An arginine sat in the middle of this helical site, held between two acidic side chains and two tyrosines of an antibody light chain. It belonged to our target, a DUF4142 domain-containing protein from Flavobacterium. Every structure here, and every gain or loss in binding, came from computation rather than experiment.

The target sequence: MTISEKEETEASFFISTAKITQSIISKSQIAQQKSSDAIVQELGKRIEFQENQILNEISELATLKLIVVTEINATHKRDLYNLVDANGSDFNYIYLNAINEALKKQIELFETISRETNDKQILQVVLRYLPEQYKLLREIERIKKENV

The starting antibody Fv: VH: DVQLQESGPSLVKPSQTLSLTCSVTGDSITKGFWSWIRKFPGNRLEYMGYVNSNGGSEYNPSLKSRISITRDTSKNQYYLDLNSVTTEDTATYYCANISGYYWGQGTLVTVSA VL: DIVLTQSPATLSVTPGNSVSLSCRASQSVKDYLHWYQQKSHESPRLLIKYATERDSGIPSRFRGRGRGTRFRLSINSVETEDFGMYFCQQVNVDGSTFGGGTKLEIK

Predicted complex (target, then binder):
Amino acid sequence: MTISEKEETEASFFISTAKITQSIISKSQIAQQKSSDAIVQELGKRIEFQENQILNEISELATLKLIVVTEINATHKRDLYNLVDANGSDFNYIYLNAINEALKKQIELFETISRETNDKQILQVVLRYLPEQYKLLREIERIKKENV
Amino acid sequence: DVQLQESGPSLVKPSQTLSLTCSVTGDSITKGFWSWIRKFPGNRLEYMGYVNSNGGSEYNPSLKSRISITRDTSKNQYYLDLNSVTTEDTATYYCANISGYYWGQGTLVTVSA
Amino acid sequence: DIVLTQSPATLSVTPGNSVSLSCRASQSVKDYLHWYQQKSHESPRLLIKYATERDSGIPSRFRGRGRGTRFRLSINSVETEDFGMYFCQQVNVDGSTFGGGTKLEIK
């Protein structure tokens, strides 16, 4: 892998991670407002807190590396629209599925960059949050199974 | 639930290689980072190193010349090999995930002639 | 190597009283510091991750504070189950290290 390919891979990581992380935060904020299930509300609060930490660290590193991270708002709004329209137990199901899939994508980004980067700052972020991402994914899968 | 269990010999002679196995159940070792830690007599803990999800390893610099941490994903196990041991390597050895959520129960290894 | 110095080495307390344990790092570790409890013949138990975040199931009487080089673990109204060893760990990617521990014992 050339230096130019390595720099492109790291930039892609920052941009893609910021995008998926912002989506997770927005969805979790809606869950805290709309869900009547205390377990889902608390999960949303916990996920929002953790994902904001990830977003802050990723944004700081991107700034230090002179990489501009921007969201694609149209796709983001479309995913939120489906969640805003959902009611009752359908809301919880749609939310848990959406977060499950988003976390899997986020994990894949972290796993991929851990294989391809020698940058210790990026690796430090991976080591901090990848175990937390797996822990959340297991918890979400347990909640989905118990609430079906 | 993720569970870790150390196994291996409890007695090793000086100059030999100490070899331990960590068996992981409840999740795949291809997910995340898995570590070895040891506790010496006198309650001093030492971080030894970890294997990442793709089999790459990072080691404590003080051990780098004689340590190897590897894995076998088909058995869902990862391993510690510590070469050229001395009595100063007598310790309780723990496997744990890197974040410290999951620990094995520990295994005492004595290095003695 | 980042050296973590825990003090005091031993802390005697009557149940119901509150205590504070210190961990000092030889250089900044930001918030990359964990606290563990270890009772006799048990494995370490994660209490506080990243300086201030309690792990799931840890009672609220445990609180972590600090950033940089100075960290504290507070235990409000110590219970008999809290006696044992306490360790701090810094989790820098360049190499993790542990403090020497504080023994919390009944007065």
């Amino acid at each position: 892998m050339t230096i130019s390919e390595k720099e492109e891979t790291e930039a892609s990581f920052f941009i893609s991670t910021a995008k998926i992380t912002q989506s997770i935060i927005s969805k979790s904020q809606i869950a805290q407002q709309k869900s009547s299930d205390a377990i889902v509300q608390e999960l949303g609060k916990r996920i929002e807190f953790q994902e904001n930490q990830i977003l802050n660290e990723i944004s700081e590193l991107a700034t230090l590396k002179l990489i501009v991270v921007t969201e694609i708002n149209a796709t983001h709004k479309r995913d939120l629209y489906n969640l805003v329209d959902a009611n009752g137990s359908d809301f919880n199901y749609i939310y848990l599925n959406a977060i499950n899939e988003a976390l899997k994508k986020q994990i894949e980004l972290f796993e991929t960059i851990s294989r391809e980067t020698n940058d210790k700052q990026i690796l430090q972020v991976v080591l901090r949050y990848l175990p937390e991402q797996y822990k959340l994914l297991r918890e979400i899968e347990r909640i989905k199974k118990e609430n079906v | 639930d993720v569970q870790l269990q150390e196994s291996g010999p409890s007695l090793v002679k000086p100059s030999q290689t100490l070899s331990l196995t960590c068996s992981v159940t409840g999740d795949s070792i291809t997910k995340g980072f898995w570590s070895w830690i040891r506790k010496f007599p006198g309650n001093r803990l030492e971080y030894m190193g970890y294997v990442n999800s793709n089999g790459g390893s990072e080691y404590n610099p003080s051990l780098k010349s004689r340590i190897s941490i590897t894995r076998d994903t088909s058995k869902n196990q990862y391993y510690l090999d510590l070469n050229s041991v001395t009595t100063e390597d007598t310790a309780t050895y723990y496997c744990a995930n890197i974040s410290g959520y999951y620990w094995g129960q520990g295994t005492l290894v004595t290095v003695s002639a | 190597d980042i050296v973590l110095t825990q003090s005091p080495a031993t802390l005697s307390v009557t149940p119901g009283n509150s205590v504070s344990l210190s961990c000092r790092a030889s250089q900044s570790v930001k918030d990359y510091l964990h606290w563990y409890q270890q009772k006799s013949h048990e494995s370490p138990r994660l209490l506080i991750k990243y300086a201030t975040e309690r792990d799931s199931g840890i009672p609220s009487r445990f609180r972590g504070r600090g950033r940089g080089t100075r960290f504290r673990l507070s235990i409000n109204s110590v219970e008999t189950e809290d006696f044992g060893m306490y360790f701090c760990q810094q989790v820098n990617v360049d190499g993790s290290t542990f403090g020497g521990g504080t023994k919390l014992e009944i007065k």

Numbering runs sequentially along each chain. Binder residues carry a VH or VL label, and unlabelled residues, such as that arginine, R128, belong to the target.

## Variant 1: CDR-H1 and CDR-H2

VH K31R + VH E58Y came out ahead of the starting design in the prediction. VH K31 had rested on Y134. The arginine kept that contact, reached L137, made a backbone hydrogen bond to R138 and formed a salt bridge with E141.

VH position 58 had no lasting target contact before or after, so the arginine's longer reach was the likelier explanation, although neither change was tested alone. Both were carried forward in the current lead.

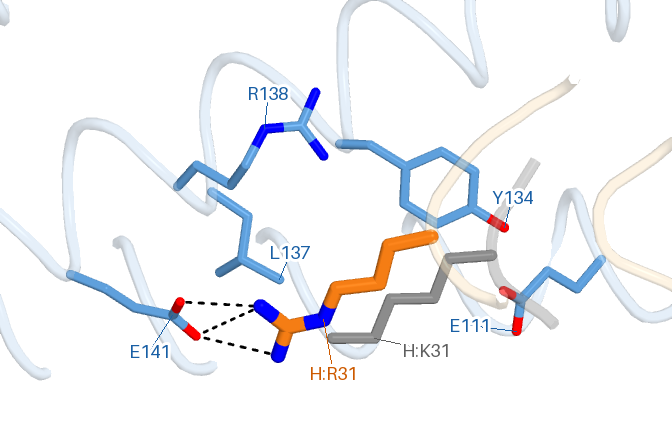
VH K31R near target Y134, L137, R138 and E141, with the old side chain gray, the new one orange and target residues blue. Dashes in these pictures mark polar contacts in a single prediction; the text goes by what most predictions agree on, which may be fewer bonds.

## Variant 2: Two rings and a lysine

The calculation strongly disfavored VH F33P + VH Y102D + VL K49L. In the current lead, VH F33 covered L127, L130 and P131, VH Y102 grazed K135 and R138, and framework VL K49 paired with E132. The variant could not be placed reliably on the target. Giving up both a hydrophobic ring and a salt bridge may have been costly, and proline could also have distorted the loop.

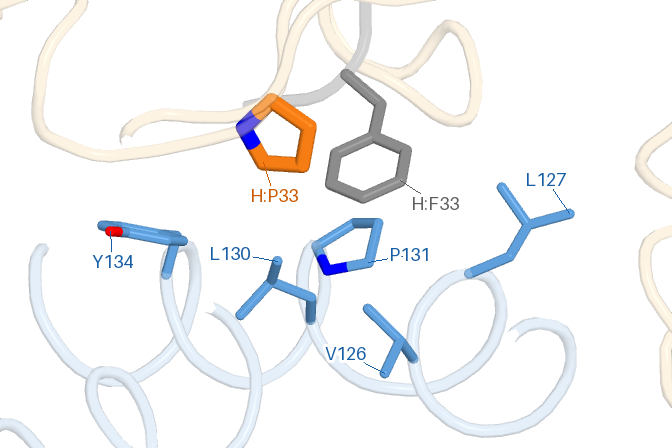
VH F33P with target L127, L130 and P131.

## Variant 3: The CDR-H3 tyrosines

VH Y101I + VH Y102V was predicted to be highly deleterious. VH Y101 had hydrogen-bonded to E132 and lain against E132 and K135. Isoleucine, shorter and without a hydroxyl, only brushed E132, while VH V102 lost its predecessor's faint contacts. VH F33 also came away from L130 and P131, suggesting that the disturbance spread beyond CDR-H3.

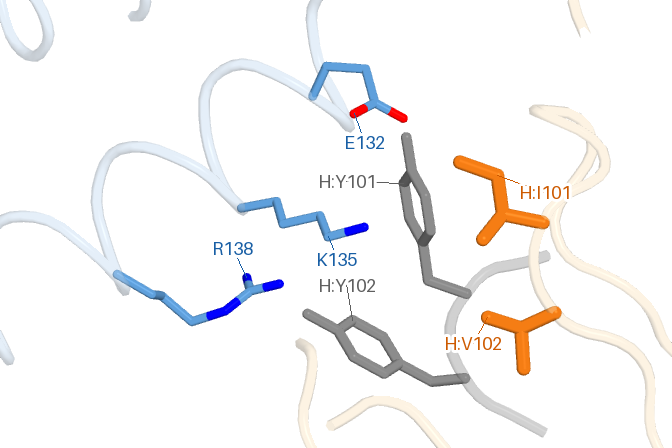
VH Y101I + VH Y102V beside target E132, K135 and R138.

## Variant 4: Trading a charge and a ring

VH R31Y + VH Y101K fell far behind the current lead in the prediction. Tyrosine could not reproduce the salt bridge from VH R31 to E141. Lysine might have complemented E132, but it lacked the ring of VH Y101 and risked repelling K135. With no trustworthy model of the complex, these remained inferences.

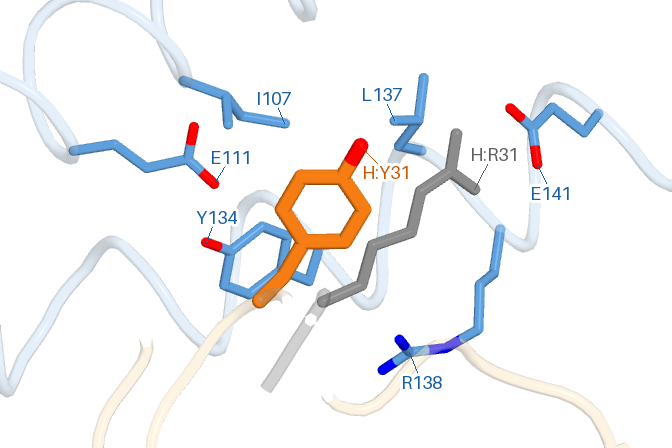
VH R31Y laid onto the earlier design's pose, near target Y134, L137, R138 and E141.

## Variant 5: Three loops

VH G32T + VH Y101N + VL Y50F was heavily disfavored by the calculation. VH T32, like the glycine, only skimmed the target, and VL F50 preserved the packing on R128. The clearest local loss was at VH N101, which gave up E132 and scarcely reached K135. All three variants replacing VH Y101 had thus fared badly, suggesting that it mattered, though each included other changes.

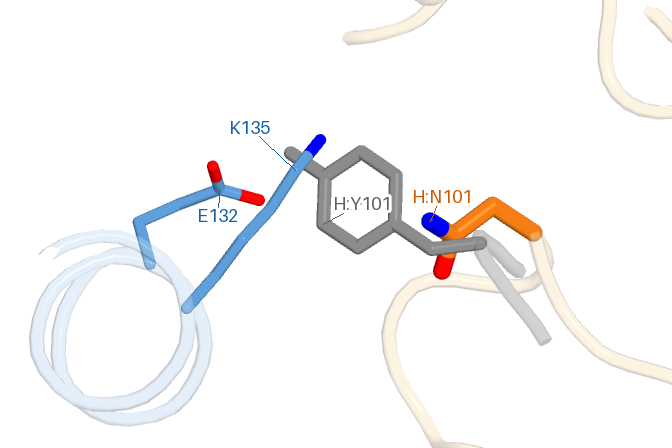
VH Y101N next to target E132 and K135.

## Variant 6: Larger side chains in VH

VH G32F + VH I98F + VH S99N was predicted to be beneficial. Where glycine had merely grazed Y134, VH F32 spread over L127, L130 and P131. VH F98 kept the isoleucine's contact with L127 but not P131. VH N99 replaced a marginally engaged serine and hydrogen-bonded to the L127 backbone.

The pose shifted: VH F33 left L130 and P131, and VH R31 now paired with E111. Aromatic cover on a hydrophobic patch, together with a new hydrogen bond, plausibly explained the gain. All three changes joined the current lead.

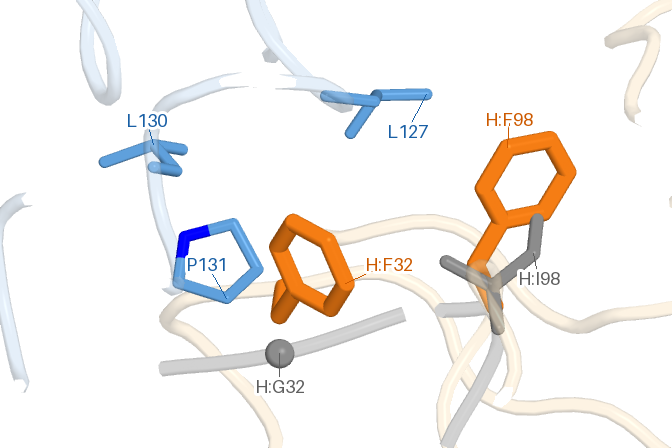
VH G32F + VH I98F at target L127, L130 and P131, with the old binder laid onto the new pose.

## Variant 7: An arginine and a tyrosine

In the prediction, VH D27R + VH S53Y came out behind. VH Y53 retained the serine's hydrogen bond to S114 and added packing on E111, S114 and R115, but VH R31 and VH N54 lost their packing on E111 and R115, respectively. VH R27 engaged Y134 more than the aspartate had, yet brought positive charge close to R138. Repulsion and displaced neighbors may have outweighed the added contact.

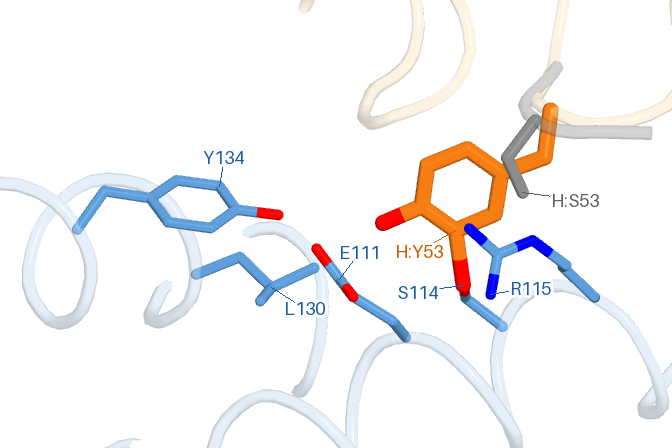
VH S53Y among target E111, S114 and R115.

## Variant 8: Polar to hydrophobic

The calculation disfavored VH N99V + VL D94W. Valine touched P131 but lost the asparagine's hydrogen bond to the L127 backbone. Tryptophan still leaned on K120, without the aspartate's salt bridge. Nonpolar contact apparently did not repay the loss of these polar interactions.

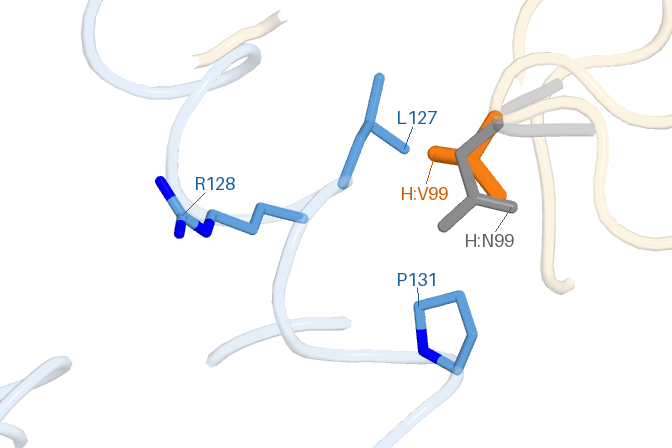
VH N99V near target L127, R128 and P131.

## Variant 9: The acids around R128

VL D31R + VL E53N was predicted to be severely deleterious. Both acids had formed salt bridges with R128, and VL E53 also hydrogen-bonded to target Q53. No dependable pose emerged, but removing both countercharges and putting an arginine near R128 offered a plausible electrostatic explanation.

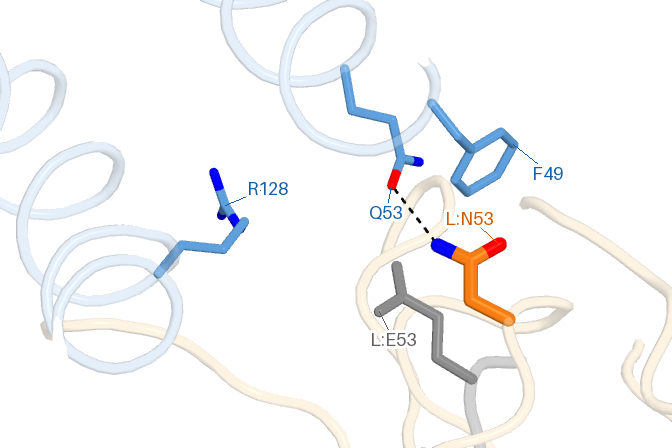
VL E53N with target F49, Q53 and R128.

## Variant 10: Position 32 in each chain

VH F32G + VL Y32E trailed the current lead in the prediction. Returning to glycine removed the ring from L127, L130 and P131. VL Y32 had packed against Q124 and R128 and bonded to the Q124 backbone, whereas glutamate offered only a hydrogen bond to Q124. Either missing ring could have accounted for the decline.

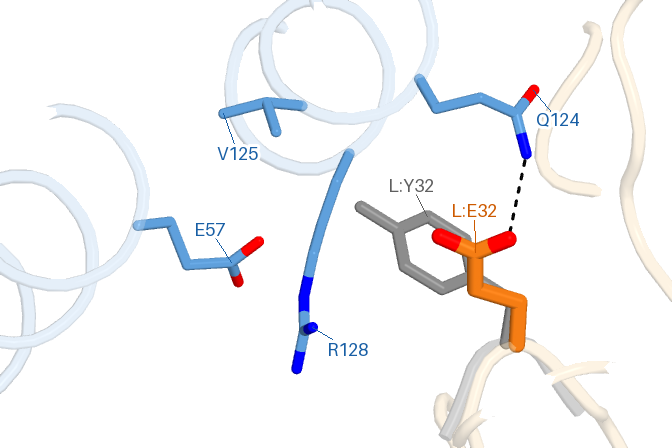
VL Y32E beside target E57, Q124 and R128.

## Variant 11: Two added acids in VL

VL Y32E + VL N92D was strongly disfavored by the calculation. This time VL E32 hardly reached Q124, losing the tyrosine's hydrogen bond as well as its packing. VL D92, like the asparagine, made only glancing contact and formed no salt bridge with K120. Extra negative charge seemed a poor substitute for the ring, even near basic residues.

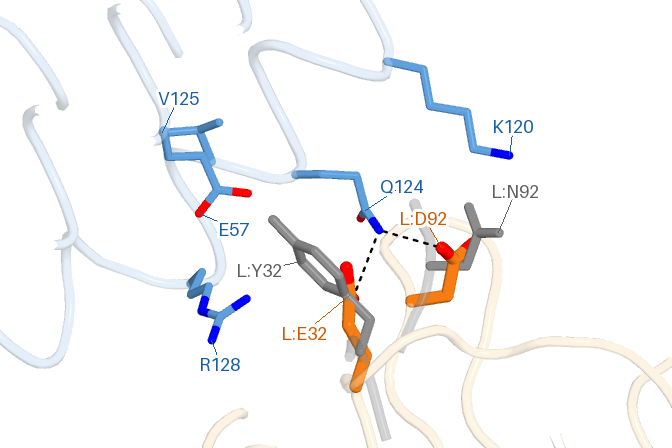
VL Y32E + VL N92D facing target K120, Q124 and R128.

## Variant 12: Smaller side chains

VH F33V + VL E53G was predicted to be neutral. Valine maintained the phenylalanine's contact with L127, while glycine lost the links to Q53 and R128. The VL E53 salt bridge therefore looked dispensable, which shifted suspicion in variant 9 toward VL D31R or the loss of both acids together. The current lead was retained.

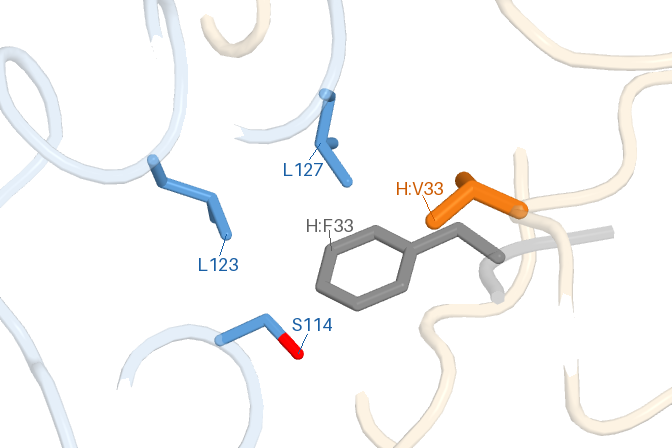
VH F33V near target S114, L123 and L127.

## Variant 13: Two conservative changes

With VH F33L + VL Y32F, the design came out far behind in the prediction. VH F33 had contacted L127, and VL Y32 had hydrogen-bonded to the Q124 backbone. Because valine had been tolerated at VH position 33, the missing tyrosine hydroxyl was a reasonable suspect. Leucine might also have fitted poorly, however, and the modelled complex was too uncertain to settle the question.

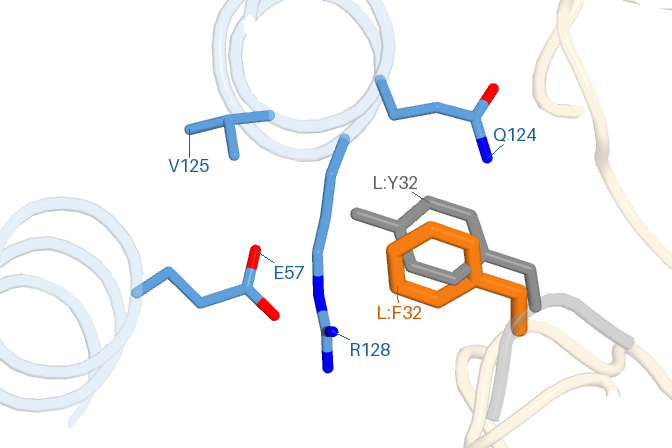
VL Y32F with target E57, Q124, V125 and R128.

## Variant 14: Two leucines

The calculation put VH F32L + VL E53L about level with the current lead. VH L32 kept P131 and exchanged L127 and L130 for Y134. VL L53 traded its polar links with Q53 and R128 for packing on target F49. New hydrophobic contacts may have balanced the losses, and neither change was kept.

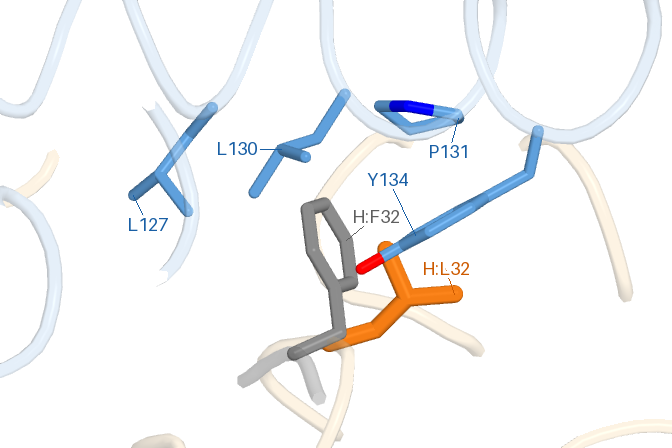
VH F32L against target L127, L130, P131 and Y134.

## What the predictions favored

The best design was variant 6, carrying VH K31R + VH G32F + VH E58Y + VH I98F + VH S99N. It came out far ahead of the start in the prediction, with a confidently modelled interface.

Its sequence: VH: DVQLQESGPSLVKPSQTLSLTCSVTGDSITRFFWSWIRKFPGNRLEYMGYVNSNGGSYYNPSLKSRISITRDTSKNQYYLDLNSVTTEDTATYYCANFNGYYWGQGTLVTVSA VL: DIVLTQSPATLSVTPGNSVSLSCRASQSVKDYLHWYQQKSHESPRLLIKYATERDSGIPSRFRGRGRGTRFRLSINSVETEDFGMYFCQQVNVDGSTFGGGTKLEIK

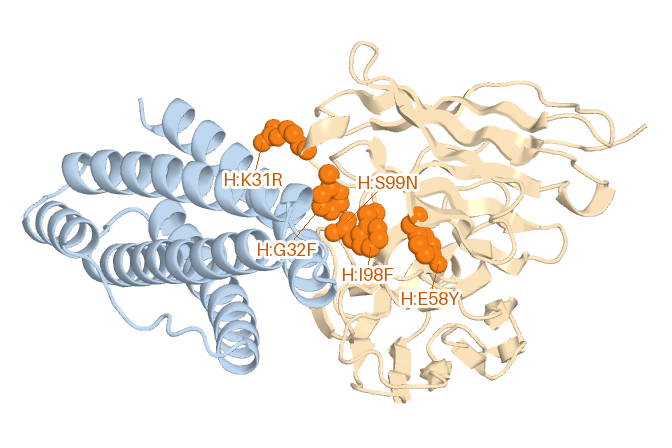
The final complex, with the target pale blue, the binder pale orange and side chains that differ from the start as orange spheres.

The predictions favored hydrophobic cover over L127, L130 and P131, supplied by VH F32, VH F33 and VH F98, with VH N99 bonding to the target backbone. Leucine at VH position 32 and valine at VH position 33 were tolerated.

Around that patch, they favored tyrosines that both packed and hydrogen-bonded: VH Y101 at E132, and VL Y32 at Q124 and R128. Complementary charges completed the interface, with VH R31 at E111, VL D31 at R128, VL K49 at E132 and VL D94 at K120. VL E53 appeared more replaceable.

Because changes always came in groups, these assignments remained inferences. Within that limit, the calculations argued against replacing either tyrosine, putting proline at VH position 33, placing arginine against R128 or R138, or trading the polar contacts of VH N99 and VL D94 for hydrophobic ones.